Biochemist: The target is a hemerythrin-like domain-containing protein from Epulopiscium sp. Nele67-Bin005: MLKWKKKYEVGIPIIDEQHKQLFKIIDRAYKLLRRHSTDKYDETLEILDELVAYSKMHFETEERIMKENNYPNFKEHKASHDKFLMEVEEIITKAIHDVDDNMLRKILNILVEWLIGHIYGNDKDMGITIRNMNKNL

The starting design is a 70-residue minibinder: SAMEELIRRLARSPNAREELVEIAKVLFERLHRLRDSGGDPEEIERTDDNIDLAWDLYRAAFRRERAARQ

Predicted complex (target, then binder):
């Protein structure tokens, strides 16, 4: 997280603060994924669980802010949140019973990449749109 | 502080992880209100520290639950 950049800012202070914390989790995930080890299942599962818990809280905050601002793409943005959480929950349920360490690490990597893409895409678009709506002088 | 004591109490509860997520959510809302209103800088820092504490204790609760299941 030492290199958090302006390019990740969406321009809504509470969201930007939560994104900074989310990137701390992502940084720990990348450090784990780069280690050349075959027995990191519990560490991978810990990071995965925290990432999902944090994302759920974060999405709830975004959805509240979108409602409060009458964000025109709220329905589509929320649908992406709901799909992510539903798919991750299915994956975690399977990981408890059927996945090895290599598969769990691939799942973590896919989720991390999805979250980064969401921040750059949907969340950035949300921030730009809400700020433009609130430019009344 | 009373908020730190509450967070640590929640960390010992049977539903620690869920409750720590909920208190973290409350603390983010408080942080936003303090910054938006130009609130006390020490209270802002304390609220930020309590958010970090809540997530530190969340990770500890996850580890405890995993260890108990063996």
């Amino acid at each position: 997280m030492l290199k958090w950049k302006k390019k990740y800012e969406v321009g809504i202070p509470i969201i930007d603060e939560q994104h900074k914390q989310l990137f701390k989790i992502i940084d720990r995930a990348y450090k784990l994924l780069r280690r050349h080890s075959t027995d990191k299942y519990d560490e991978t599962l810990e990071i995965l669980d925290e990432l999902v818990a944090y994302s759920k809280m974060h999405f709830e905050t975004e959805e509240r802010i979108m409602k409060e601002n009458n964000y025109p793409n709220f329905k589509e943005h929320k649908a992406s949140h709901d799909k992510f959480l539903m798919e991750v929950e299915e994956i975690i349920t399977k990981a408890i019973h059927d996945v090895d360490d290599n598969m769990l690490r691939k799942i973590l990597n896919i989720l991390v990449e999805w979250l980064i893409g969401h921040i750059y895409g949907n969340d950035k678009d949300m921030g730009i749109t809400i700020r433009n709506m609130n430019k009344n002088l | 502080s009373a908020m730190e004591e509450l967070i640590r109490r929640l960390a010992r509860s049977p539903n620690a992880r869920e409750e720590l997520v909920e208190i973290a959510k409350v603390l983010f809302e408080r942080l936003h209100r303090l910054r938006d209103s130009g609130g006390d800088p020490e209270e802002i820092e304390r609220t930020d520290d309590n958010i970090d504490l809540a997530w530190d204790l969340y990770r500890a609760a996850f580890r405890r639950e995993r260890a108990a299941r063996q």

Where do they meet?

Structural biologist: The binder's second and third helices lie against a helical surface of the target, where I14, Y54 and M57 offer hydrophobic packing among acidic residues such as E17, E46, D49 and E50. Nothing here is measured; the structures and outcomes are all computed predictions. Each mutant is compared with the incumbent, the best design so far.

Biochemist: On the binder's second helix, K25 rests against target M57 and forms a salt bridge with E60. Is K25W predicted to engage the target more strongly?

Structural biologist: No, far less strongly, so lysine stays. The mutant cannot be placed reliably on the target, which leaves no contacts to interpret. Perhaps the rigid indole is too bulky here.

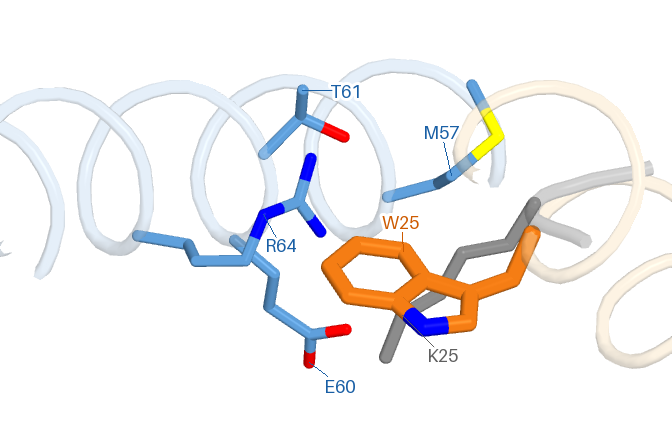
K25W near target M57, E60, T61 and R64, with the old side chain gray, the new one orange and target residues blue. Throughout, dashed lines are the polar contacts of just the one model drawn; the text counts only contacts that most of the models share.

Biochemist: Its neighbor A24 only grazes target M57. Would A24V hurt the binder's grip?

Structural biologist: No, predicted binding holds steady, and the incumbent remains. Valine also just grazes M57, while binder W55 loses its packing against target A53 and M57. The extra methyl groups seem to buy nothing.

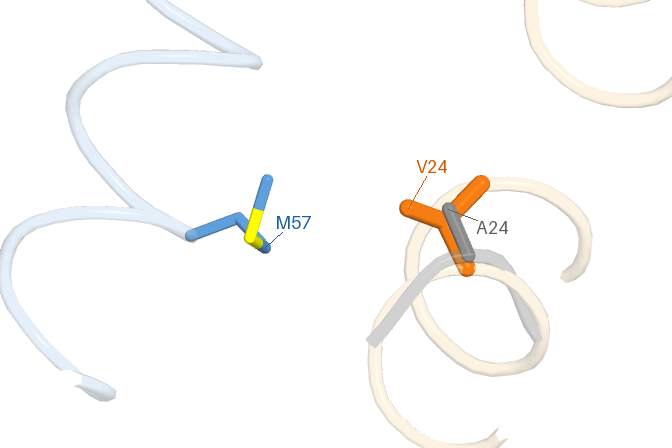
A24V beside target M57.

Biochemist: On the binder's third helix, I51 brushes target Q21. Would I51Y make binding worse or better?

Structural biologist: Much worse in the prediction, so it is dropped. No dependable bound arrangement emerges. A large aromatic ring may not fit where isoleucine does, but that is conjecture.

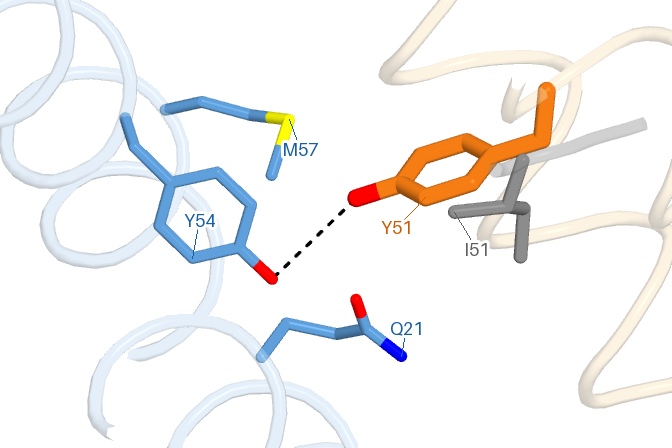
I51Y with target Q21, Y54 and M57.

Biochemist: Near that helix's end, R66 pairs with target D42 and lies against L45. What is the predicted effect of R66L?

Structural biologist: Neutral, and arginine stays. Leucine packs against both D42 and L45, so either the salt bridge matters little or the packing makes up for it.

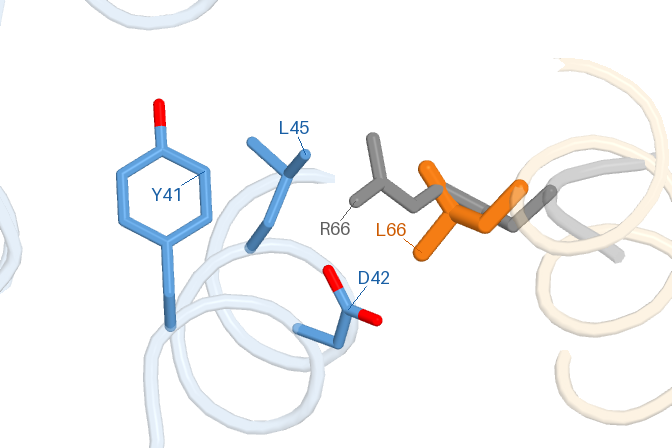
R66L with target Y41, D42 and L45.

Biochemist: Earlier in the same helix, D48 sits close to another negative charge, target E17. Does D48R make the binder stickier?

Structural biologist: Yes, it is predicted to be stickier, and this mutant becomes the incumbent. Arginine forms a salt bridge with E17. The likely benefit is twofold, since a single replacement removes a repulsion and supplies an attraction.

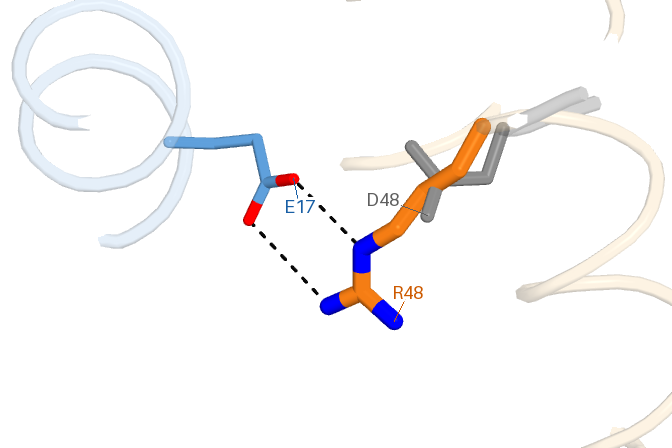
D48R beside target E17.

Biochemist: Binder R35, on the second helix, also bridges to target E17, though it lies near the positive K20. Assess whether R35I damages binding.

Structural biologist: It doesn't; modelled binding improves, and R35I is carried forward. Isoleucine packs against target P13. Nonpolar contact with the proline ring and relief from K20 probably outweigh the lost bridge, especially as binder R48 already offers E17 a partner.

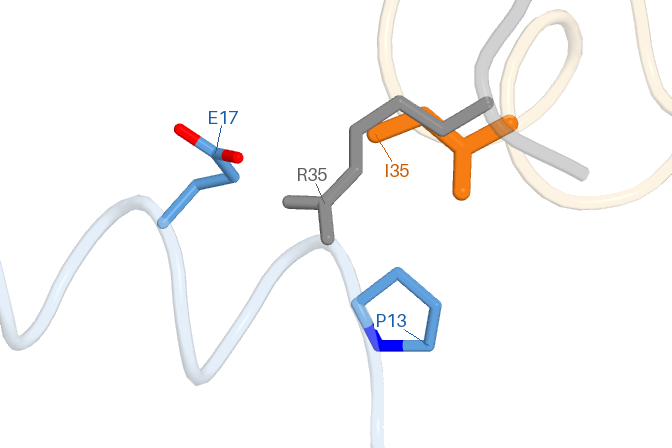
R35I with target P13 and E17.

Biochemist: Back to binder A24, at the fringe of target M57. Will A24S let the binder engage more strongly?

Structural biologist: Yes, more strongly by prediction, so serine joins the incumbent. The contacts don't explain why: serine still hardly reaches M57, and binder W55 stops packing against that methionine.

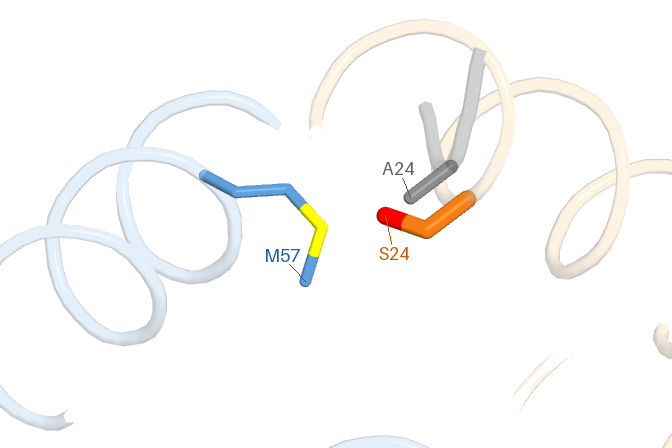
A24S beside target M57.

Biochemist: A helical turn earlier, binder V21 also skims target M57. Would V21I hurt the grip?

Structural biologist: No, binding is expected to hold steady, and valine stays. The longer isoleucine does pack against M57, which suggests that more contact with this methionine is not enough for a gain.

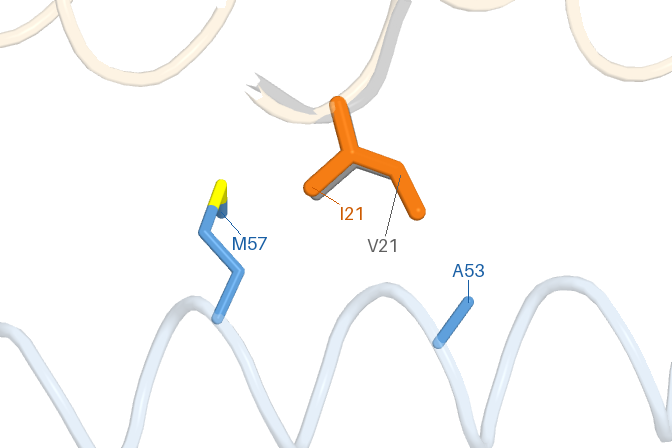
V21I with target A53 and M57.

Biochemist: The binder's new S24 has only glancing contact with target M57. Would S24D make binding worse or better?

Structural biologist: Worse, as computed, so serine is kept. Aspartate brushes target Y54 and M57 without finding a charged partner. Partly shielding a carboxylate from water beside those residues is probably costly.

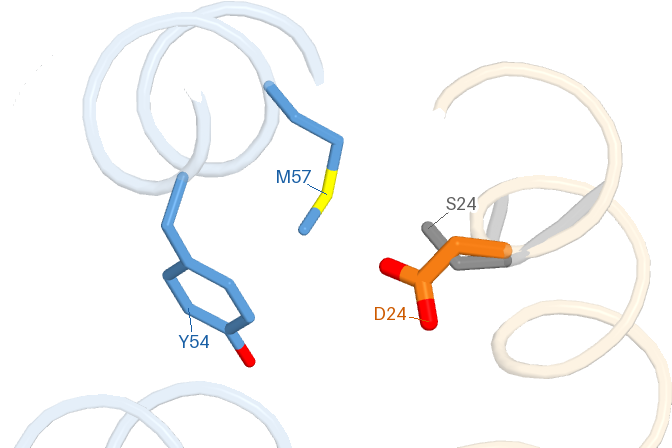
S24D with target Y54 and M57.

Biochemist: On the binder's third helix, Y58 hydrogen-bonds to target D49 and lies against E50 and A53. What is the predicted effect of Y58N?

Structural biologist: Negative, and tyrosine stays. Asparagine keeps only a faint contact with D49. Although it can donate hydrogen bonds, it seems too short to make this one, and it has no ring to replace the packing.

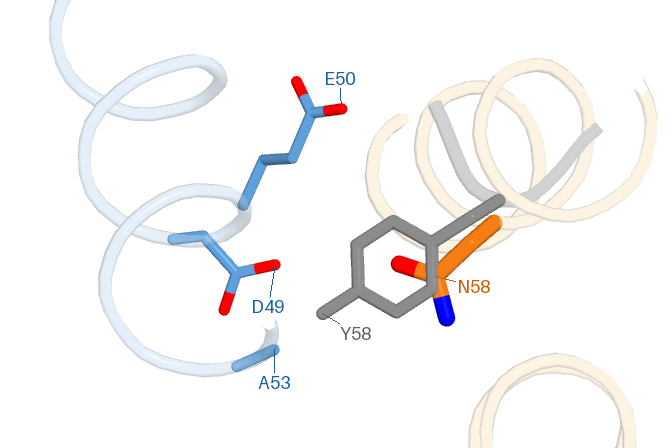
Y58N with target D49, E50 and A53.

Biochemist: On that same helix, D52 has a hydrogen bond to target Q21 and a salt bridge with K24. Does D52L make the binder stickier?

Structural biologist: No, about equally sticky in the prediction, so the incumbent stands. Leucine rests against Q21, and binder W55 regains contact with target M57. That packing may offset the lost polar interactions.

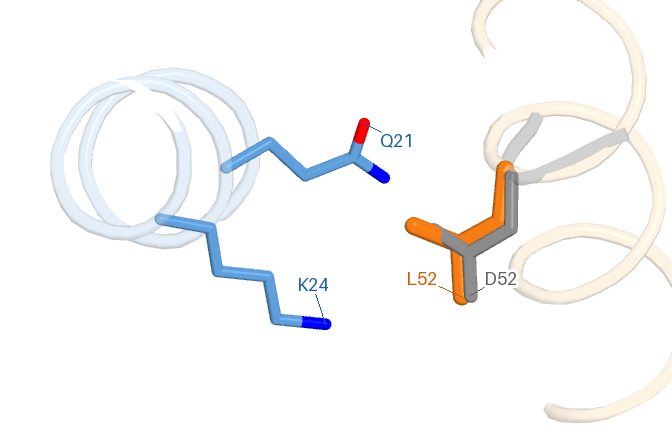
D52L with target Q21 and K24.

Biochemist: Binder K25 still leans on target M57 and pairs with E60. Does K25N damage binding?

Structural biologist: It doesn't; predicted binding is stable, though without a gain lysine remains. Asparagine keeps the M57 contact and gives up the bridge. The charge therefore looks dispensable, which points to size or shape as tryptophan's problem.

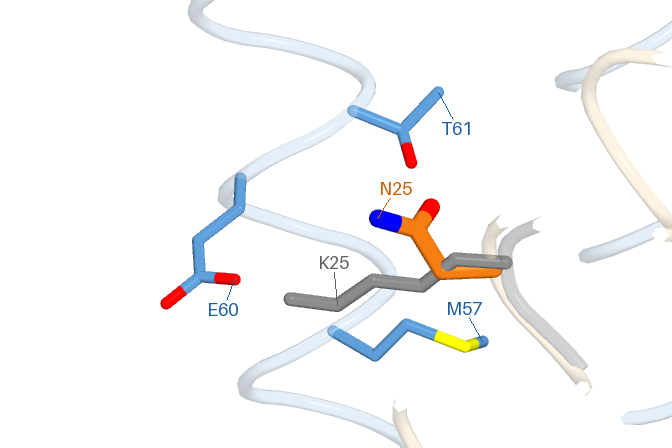
K25N with target M57, E60 and T61.

Biochemist: On the binder's second helix, F28 nestles among target I14, E17, Q18, Q21, Y54 and M57. Will F28L engage the target more strongly?

Structural biologist: No, the prediction is far weaker binding, and phenylalanine is retained. Leucine reaches only I14, Q18 and M57. Binder H32 also loses its packing against target P13 and its hydrogen bond to the I14 backbone. The ring apparently fills a pocket that leucine cannot, and may help seat the next turn of the helix.

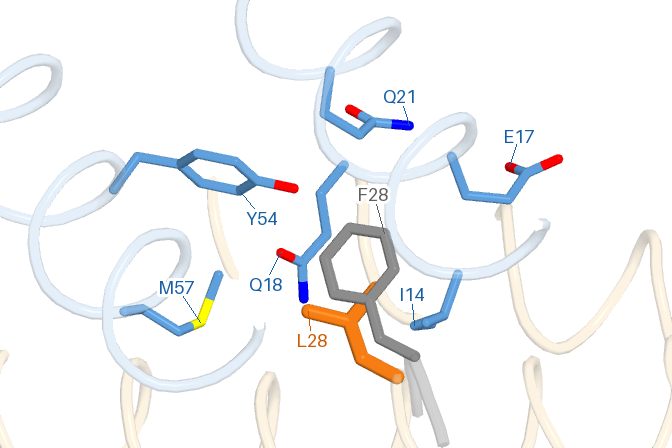
F28L among target I14, E17, Q18, Q21, Y54 and M57.

Biochemist: Return to binder D52, with its links to target Q21 and K24. Would D52R hurt the grip?

Structural biologist: Yes, it is predicted to weaken binding, so aspartate stays. Arginine finds no lasting contact with the target, and K24 may repel it. Unlike leucine, it offers nothing in exchange for the lost links. Binder R48 is no longer close to the like charge of target K20, but that evidently doesn't compensate.

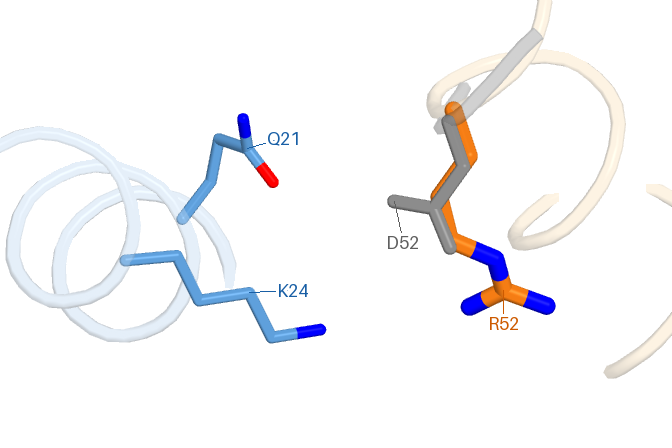
D52R with target Q21 and K24.

Biochemist: Binder R66 still bridges to target D42 and rests on L45. Would R66Q make binding worse or better?

Structural biologist: Neither, as modelled, and the incumbent is unchanged. Glutamine merely skims L45. With both the bridge and most of the packing gone at no clear cost, this position probably contributes little.

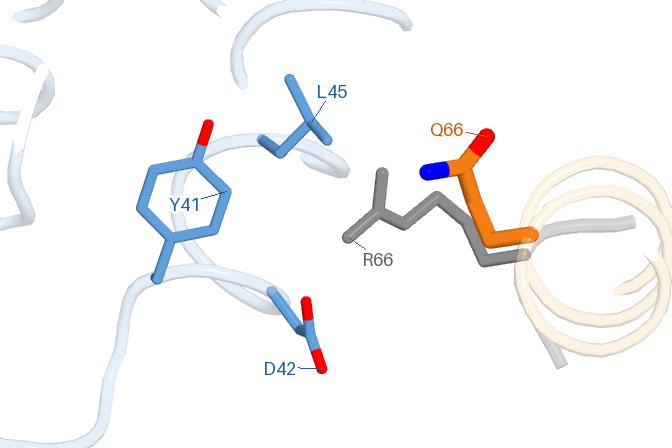
R66Q with target Y41, D42 and L45.

Biochemist: A turn earlier, binder F62 lies across target L45, E46 and D49. What is the predicted effect of F62Y?

Structural biologist: Neutral, so phenylalanine remains. Tyrosine covers the same residues, while binder R66 loses its packing against L45. The ring seems to do the same job with or without a hydroxyl.

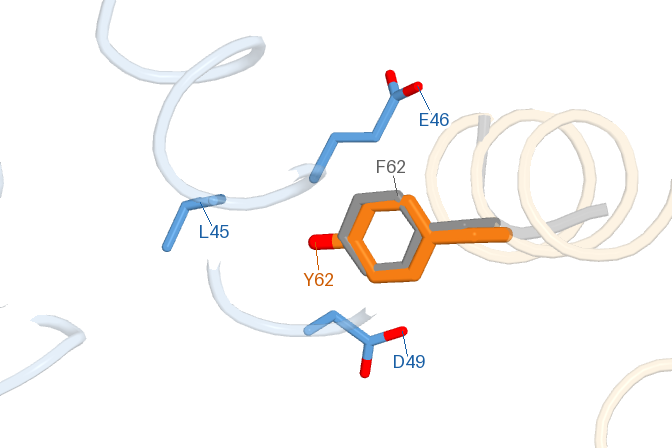
F62Y with target L45, E46 and D49.

Biochemist: Which design comes out best overall?

Structural biologist: The one carrying D48R, R35I and A24S, which has a confidently modelled interface and is predicted to bind far better than the start: SAMEELIRRLARSPNAREELVEISKVLFERLHRLIDSGGDPEEIERTRDNIDLAWDLYRAAFRRERAARQ

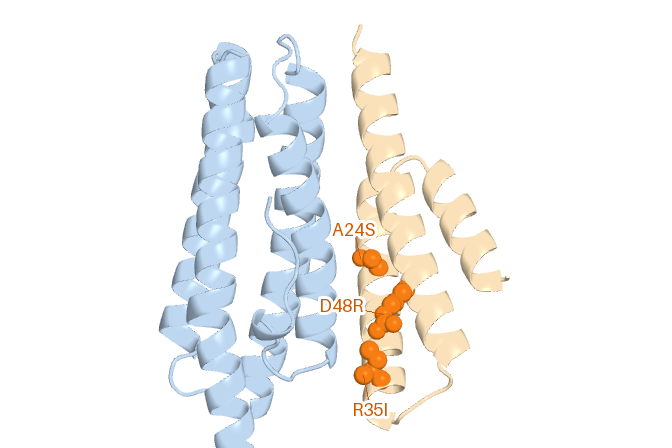
The whole final complex, with the target pale blue, the binder pale orange and the side chains from A24S, R35I and D48R as orange spheres.

Biochemist: So what does this target want from a binder?

Structural biologist: The predictions favor aromatic anchors: phenylalanine at binder position 28, in the pocket lined by target I14, Y54 and M57, and tyrosine at 58, reaching target D49. Binder W55 and F62 extend that aromatic face, although their importance is less certain, since W55 is never replaced and F62 is exchanged only for another ring.

Around the anchors, they favor arginine at binder position 48 to complement target E17, isoleucine at 35 against target P13, and serine at 24, for reasons that remain unclear. The salt bridges from binder positions 25, 52 and 66 look negotiable, as each can give way to a suitable uncharged residue.

They disfavor bulky aromatics at binder positions 25 and 51, and smaller side chains in place of the rings at 28 and 58. They also argue against misplaced charge: an acid at 48 facing target E17, an acid at 24 beside target Y54 and M57, or arginine at 52 near target K24.